Engineer: The target is a ParE-like toxin domain-containing protein, with this sequence: MIKVQLSNDNVLRVHYKAPQRIITKAVQLANEFINGSLLPRKLSNGKLRVIDVDTNNRIVIESTGKINLYEHQQYNKKIKLISR

The starting nanobody is: QVQLVESGGGLVQAGGSLRLSCAASGFTVSTSNVGWYRQAPGKQRELVAAILSNGILLYADFVKGRFTISRGNAKNTVYLQMNSLSVEDTAVYYCATFEYIGVIASDVDYWGQGTQVTVSS

Predicted structure:
């Protein structure tokens, strides 16, 4: 796992070997969330918030405020565990 | 011809600080991906920190806010400020550049010779 620096002392937690283009877009979207210009969609009864990076890549924001980047297979496993 | 020359390593007491420098030639650090890796005895070489060509900063989980990567574009140099050092940080630290894809650079294009960091208790 790699931590990528975001605005205001936040970090993006990257859970797979992501291409640089995906890291770049994920940082842009996460910073828009942090500054309030992007609203994530709610998932799992509001327990998770999600930002779609593209078809295969998702930002998942936990109730703790942790910001994570998952590949779609990891994302599907993650949402199954939490949506119980 | 690409060259990376590390300096600033040495012996330091636990809790201390060091600043590593990586002087680059043959390419421009401000438009490249440059990273610091380390190898402790009996362990594999691992990413410590990287600065990407677009300015995005990456840190390994074990850094825990103790290290800061930066670049001095006028000197074509990349730095690693290391604070709150512990014995577990003892390793040879390598500067590296990589062109392709992925936060964990299994495809490093060029390595420096390395600089030894030794943290005593």
């Amino acid at each position: 796992m790699i931590k990528v620096q975001l605005s205001n002392d936040n970090v993006l937690r990257v859970h797979y070997k992501a291409p640089q283009r995906i890291i770049t877009k994920a940082v842009q979207l996460a910073n828009e969330f942090i500054n309030g210009s992007l609203l994530p969609r709610k998932l799992s009864n509001g327990k998770l918030r999600v930002i779609d990076v593209d078809t295969n890549n998702r930002i998942v924001i936990e109730s703790t405020g942790k910001i994570n980047l998952y590949e779609h297979q990891q994302y599907n496993k993650k949402i199954k565990l939490i949506s119980r | 011809q690409v060259q990376l020359v590390e300096s600033g390593g040495g012996l330091v007491q636990a809790g201390g600080s060091l600043r590593l420098s990586c002087a680059a030639s043959g390419f421009t650090v401000s438009t490249s991906n440059v990273g610091w890796y380390r190898q402790a005895p009996g362990k594999q070489r691992e990413l410590v920190a990287a600065i990407l060509s677009n300015g995005i900063l990456l840190y390994a989980d074990f850094v825990k806010g103790r290290f800061t990567i930066s670049r001095g574009n006028a000197k074509n140099t990349v730095y690693l400020q290391m604070n709150s050092l512990s014995v577990e940080d003892t390793a040879v630290y390598y500067c590296a550049t990589f062109e392709y894809i992925g936060v964990i650079a299994s495809d490093v294009d060029y390595w420096g010779q390395g600089t030894q960091v030794t943290v005593s208790s």

Analyst: All the structures and binding effects discussed here are computed predictions, not laboratory measurements.

Engineer: Numbering sequentially along each chain, what does I to K at binder position 101 do?

Analyst: I101, in CDR3, rests against the target's P19. Predicted affinity falls sharply, and the candidate has no reliable bound arrangement. In this particular sequence, the loop may depend on that nonpolar contact. The starting nanobody remains the working design.

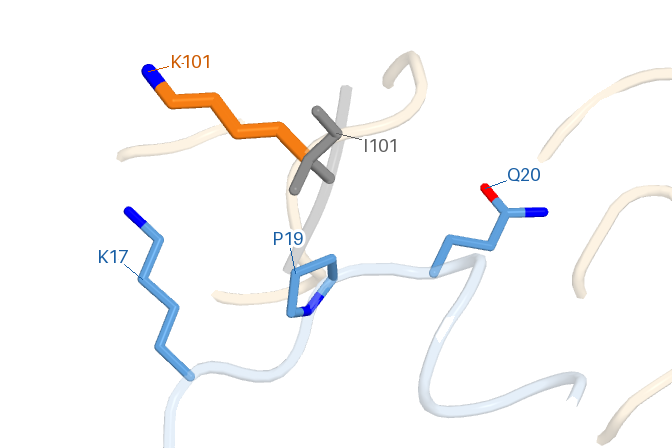
I to K at position 101, with the old side chain gray, the new one orange and target residues K17, P19 and Q20 blue. Each close-up shows one of several predicted models, with close polar atoms joined by dashes; some don't hold up in repeat predictions, and the text doesn't count them.

Engineer: What about L to Y at position 52?

Analyst: L52, in CDR2, lies against the target's Q20. The substitution is predicted to be severely damaging. No convincing complex emerges, perhaps because the aromatic ring needs more room than leucine does.

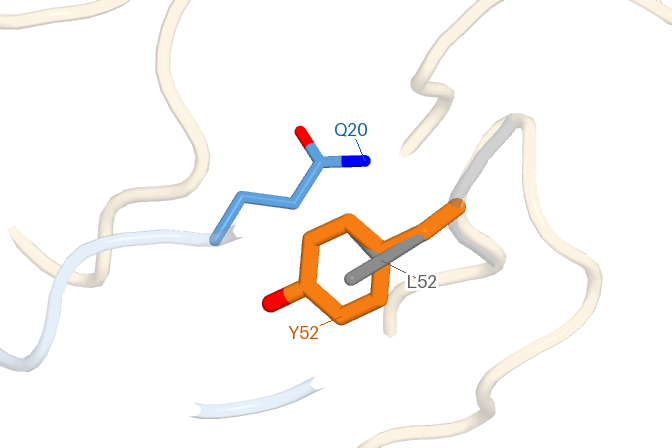
L to Y at position 52, overlaid on the earlier pose beside target Q20.

Engineer: And L to W at position 52, with Y to T at position 59?

Analyst: L52 meets target Q20, while Y59, also in CDR2, forms a backbone-to-backbone hydrogen bond with target K3. Computed binding goes far down, with no dependable placement of the binder. Excess bulk at 52 is again plausible, but either substitution could be responsible.

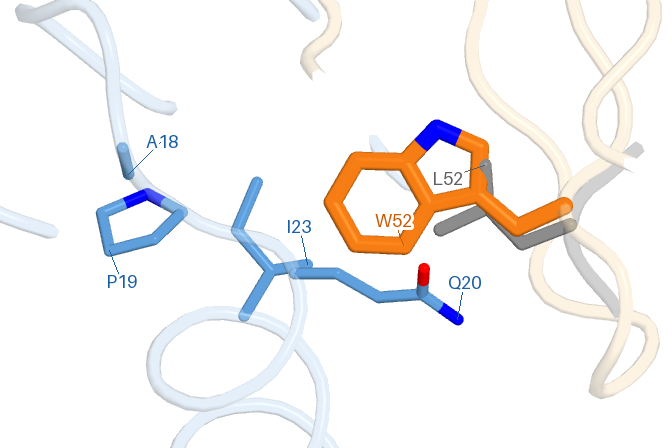
L to W at position 52, with target A18, P19, Q20 and I23.

Engineer: How does I to D at position 104 fare?

Analyst: I104, in CDR3, only grazes the target's I2. Predicted affinity rises, and this becomes the working design. D104 forms a salt bridge with target K17, so the gain probably comes from trading an underused hydrophobic side chain for a complementary charge.

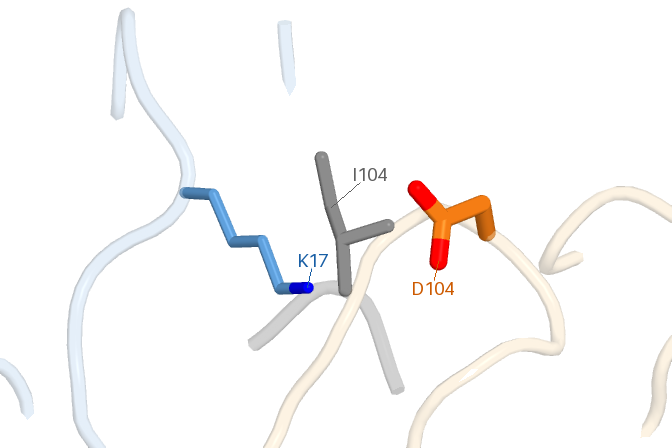
I to D at position 104 beside target K17, with the old binder overlaid on the new pose.

Engineer: Suppose the substitution is L to Q at position 52.

Analyst: That replaces the leucine lying against target Q20. Computed binding goes down, so leucine stays. Glutamine still packs there, and the contacts alone don't explain the loss. Together with the aromatic candidates, it suggests a preference for a moderately sized, nonpolar side chain.

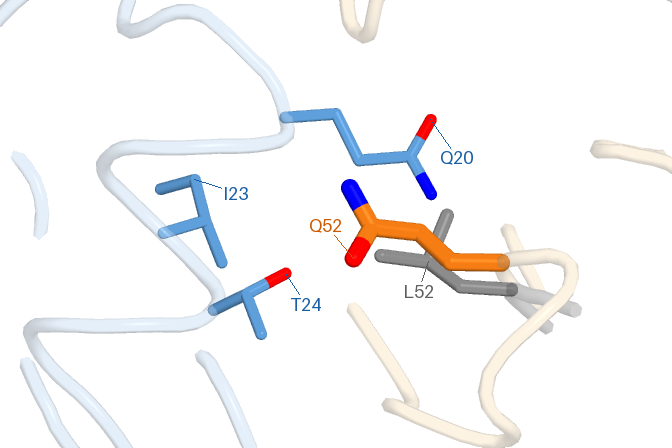
L to Q at position 52, with target Q20, I23 and T24.

Engineer: What of N to S at position 33 plus D to G at position 107?

Analyst: N33, in CDR1, hydrogen-bonds to target Q20, and D107, in CDR3, makes a salt bridge with target K17. The pair is predicted to be damaging. S33 keeps the hydrogen bond, but G107 hardly reaches K17. Binder E99 gains a backbone bond with Q20 and binder Y100 settles against target K17 and P19, while binder V103 leaves target I2. The lost charge pair may outweigh the gains, though its effect isn't isolated.

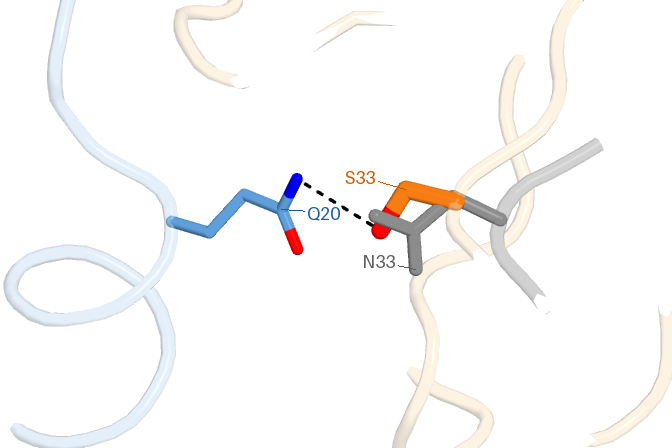
N to S at position 33, beside target Q20.

Engineer: Take S to G at position 53, L to F at position 57 and G to D at position 102.

Analyst: In CDR2, S53 brushes target Q20 and L57 pairs its backbone with target Q5. In CDR3, G102 skims target K17. Predicted affinity falls. G53 has no stable contact, F57 keeps the backbone bond and adds packing against Q5, and D102 still only skims K17. Binder D107 loses its salt bridge to K17, which may explain the decline without singling out a substitution.

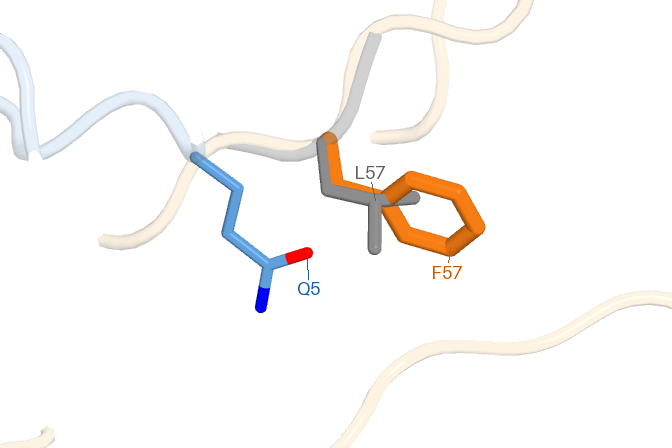
L to F at position 57, beside target Q5.

Engineer: What happens with N to T at position 33 and L to Q at position 58?

Analyst: N33 bonds to target Q20, and L58, in CDR2, covers target I2 and V4. There is a large fall in predicted affinity, and the binder's position becomes uncertain. A polar amide probably suits those hydrophobic strand residues poorly, although threonine may contribute too.

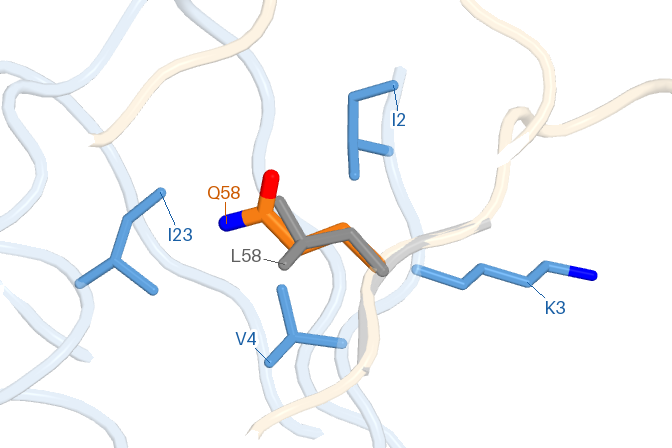
L to Q at position 58, overlaid on the earlier pose with target I2, K3, V4 and I23.

Engineer: And D to T at position 104, with S to A at position 106?

Analyst: D104 has its salt bridge to target K17, which S106, also in CDR3, touches lightly. Computed binding goes down. Neither new residue holds a steady contact, consistent with the acid at 104 being useful.

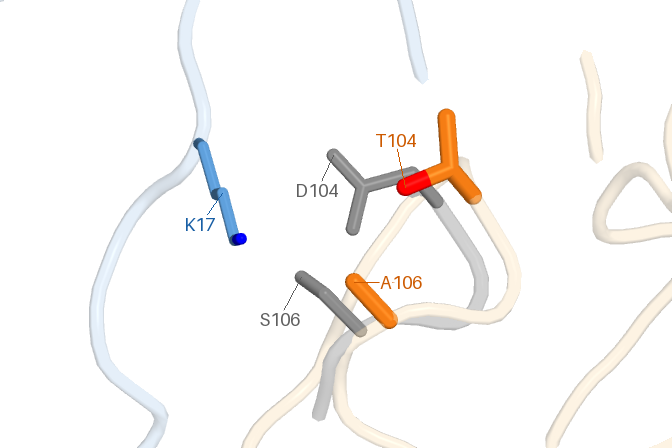
D to T at position 104 and S to A at position 106, beside target K17.

Engineer: What does I to F at position 56 do?

Analyst: I56, in CDR2, sits against T24 and V27 on the target's helix. Phenylalanine is predicted to be highly damaging. The complex cannot be placed with confidence, possibly because a broad, rigid ring fits badly where the branched side chain sits.

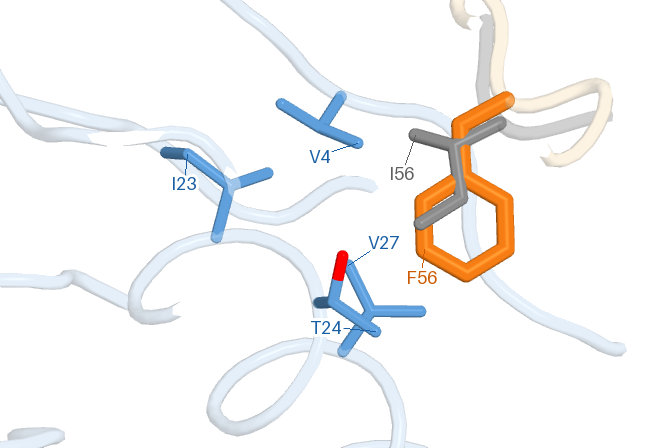
I to F at position 56, with target V4, I23, T24 and V27.

Engineer: How about L to I at position 57?

Analyst: L57 bonds through its backbone to that of target Q5. The substitution is predicted to be tolerated, with essentially unchanged binding, and the working design keeps leucine. Isoleucine preserves the bond and adds packing on Q5. The backbone pairing, which either residue can supply, seems to matter more.

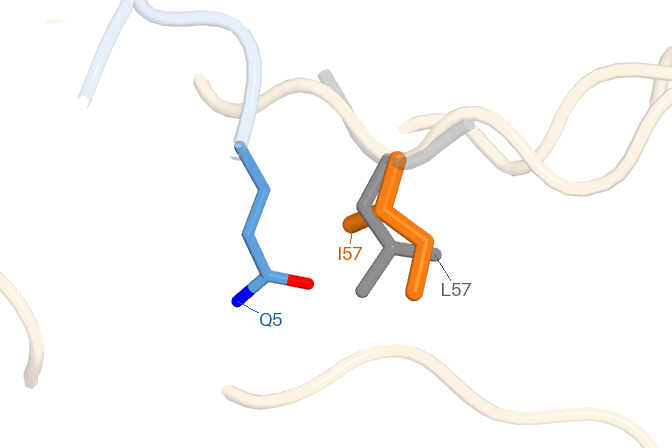
L to I at position 57, beside target Q5.

Engineer: And I to F at position 101?

Analyst: In the working design, I101 now lies against target Q20 and I23. Computed binding goes up, and phenylalanine is carried forward. F101 packs against I23 alone. Its ring may cover that hydrophobic residue better, though the contacts don't establish why it helps.

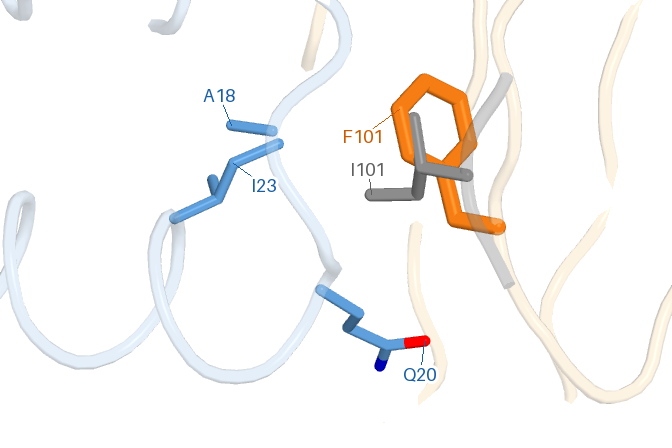
I to F at position 101, with target A18, Q20 and I23.

Engineer: What follows from L to V at position 58 with F to K at position 101?

Analyst: L58 covers target I2 and V4, and F101 rests on target I23. The combination is predicted to be advantageous and becomes the working design. V58 retains I2, while K101 only brushes target K17. Binder Y100 now hydrogen-bonds to the backbone of target A18 and packs against P19 and Q20, although binder N33 loses its bond to Q20. A rearranged CDR3 may explain the gain, but neither substitution can take the credit alone. Given its heavy predicted cost in the starting nanobody, lysine at 101 appears to depend on its surroundings.

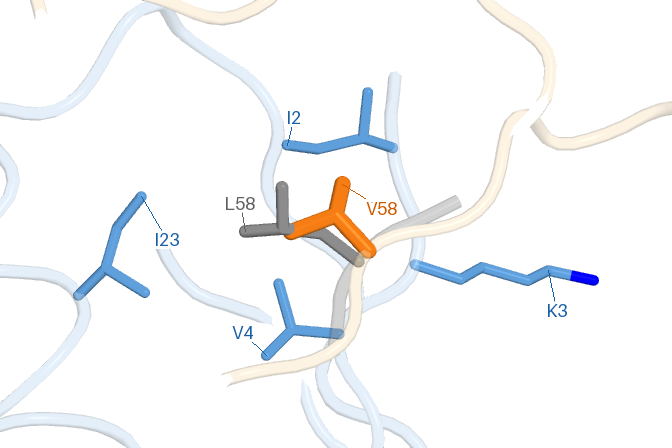
L to V at position 58, with target I2, K3, V4 and I23.

Engineer: Consider F to L at position 98, Y to E at position 100 and D to E at position 104.

Analyst: All are in CDR3. F98 has no lasting target contact, Y100 engages target A18, P19 and Q20, and D104 pairs with target K17. Predicted affinity rises, so all three enter the working design.

L98 and E100 only graze Q20, and E104 packs against K17. Elsewhere, binder N33 regains its Q20 bond, V58 reaches target V4, and framework residue D61 adds a backbone bond with target M1. Contacts from binder I56, V103 and D107 to target I23, I2 and K17, respectively, are lost. The benefit may lie in how the whole binder sits, since the new side chains explain little.

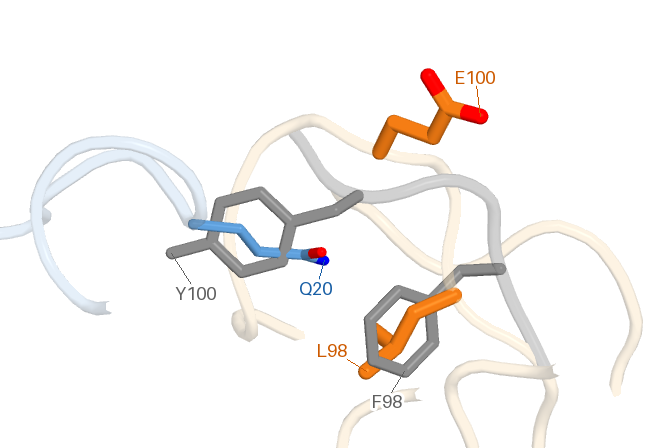
Y to E at position 100 and F to L at position 98 near target Q20, with the old binder overlaid on the new pose.

Engineer: What about N to H at position 33, K to L at position 101 and G to T at position 102?

Analyst: All three existing residues hydrogen-bond to target Q20, with K101 and G102 using their backbones. Computed binding goes down steeply. H33 bonds to and packs against Q20, but L101 merely skims target Q20 and I23, and T102 has no stable contact. Binder E99 and D61 lose their backbone bonds to target Q20 and M1. Disrupting this network probably costs more than a new salt bridge from E104 to target K17 returns.

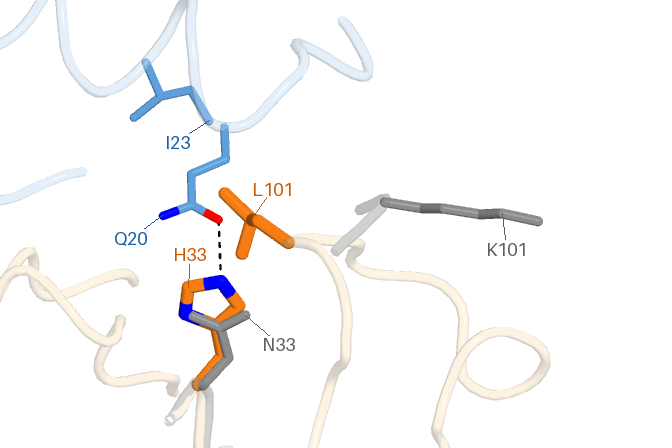
K to L at position 101 and N to H at position 33 near target Q20 and I23, with the old binder overlaid on the new pose.

Engineer: How does V to K at position 103 fare?

Analyst: V103, in CDR3, lightly touches target I2 and Q20. Lysine is predicted to be very damaging, leaving no trustworthy bound structure. Such light contacts don't explain so large an effect, though a long, charged side chain may be hard to accommodate near I2.

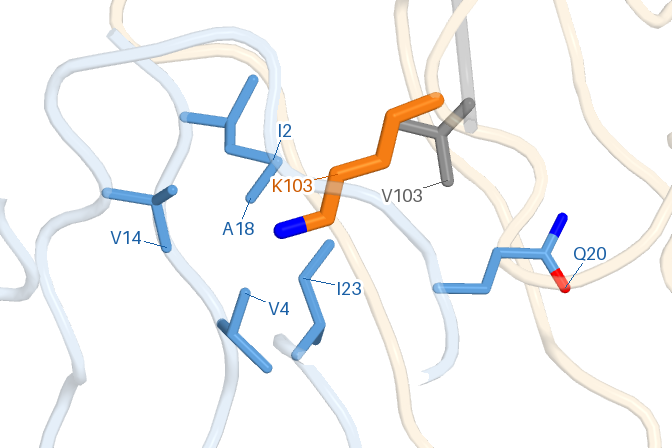
V to K at position 103, overlaid on the earlier pose with target I2, V4, V14, A18, Q20 and I23.

Engineer: And L to T at position 57, with G to D at position 102?

Analyst: L57 now packs against target Q5 as well as pairing with its backbone, and G102's backbone bonds to target Q20. Predicted affinity falls a long way, and no clear binding mode remains. Glycine may allow a loop shape that other residues resist. Every candidate replacing G102 fares worse, but each also carries other substitutions.

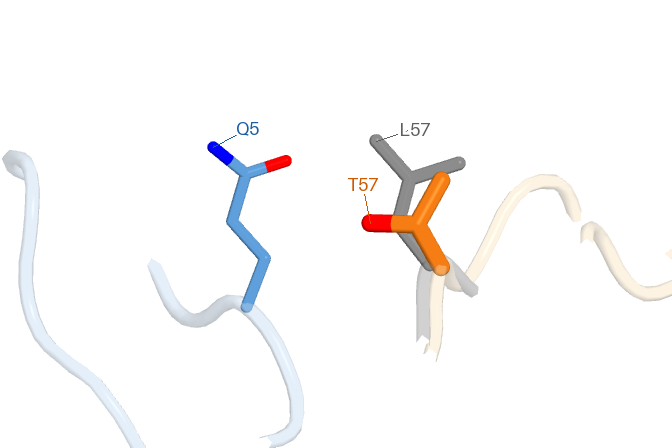
L to T at position 57, overlaid on the earlier pose beside target Q5.

Engineer: What does V to N at position 58 do?

Analyst: V58 nestles against target I2 and V4. Computed binding goes sharply down, with no reliable complex. Asparagine is close to valine in size, so its polarity is the likelier problem on this hydrophobic patch.

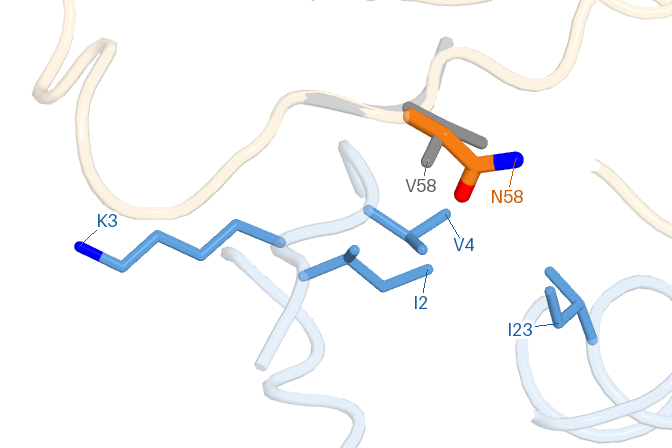
V to N at position 58, overlaid on the earlier pose with target I2, K3, V4 and I23.

Engineer: Which candidate ranks highest overall?

Analyst: The working design carrying V58, L98, E100, K101 and E104, which is predicted to bind far better than the start. Its sequence is: QVQLVESGGGLVQAGGSLRLSCAASGFTVSTSNVGWYRQAPGKQRELVAAILSNGILVYADFVKGRFTISRGNAKNTVYLQMNSLSVEDTAVYYCATLEEKGVEASDVDYWGQGTQVTVSS

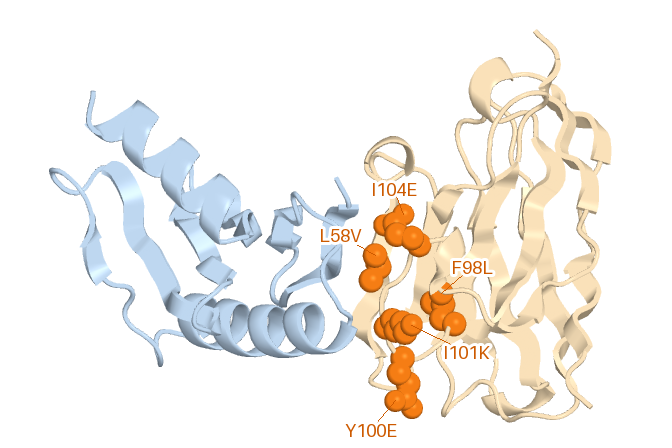
The whole final complex, with the target pale blue, the binder pale orange and side chains that differ from the start as orange spheres.

Engineer: So what does this target want from a binder?

Analyst: The predictions favor backbone pairing from binder L57 and Y59 to the target's Q5 and K3, extended by D61, which meets target M1 and forms a salt bridge with K3. They favor moderately sized aliphatic side chains at binder 52 against target Q20, at 56 against T24 and V27, and at 58 against I2 and V4. Binder N33 and N54 supply hydrogen bonds to target Q20 and T24.

In CDR3, they favor an acid at 104 near target K17 and a loop that presents the backbones of 99, 101 and 102 to Q20, with the best side chain at 101 depending on context. They argue against aromatic rings at 52 or 56, polar amides at 52 or 58, lysine at 103 and, less certainly, replacing the glycine at 102.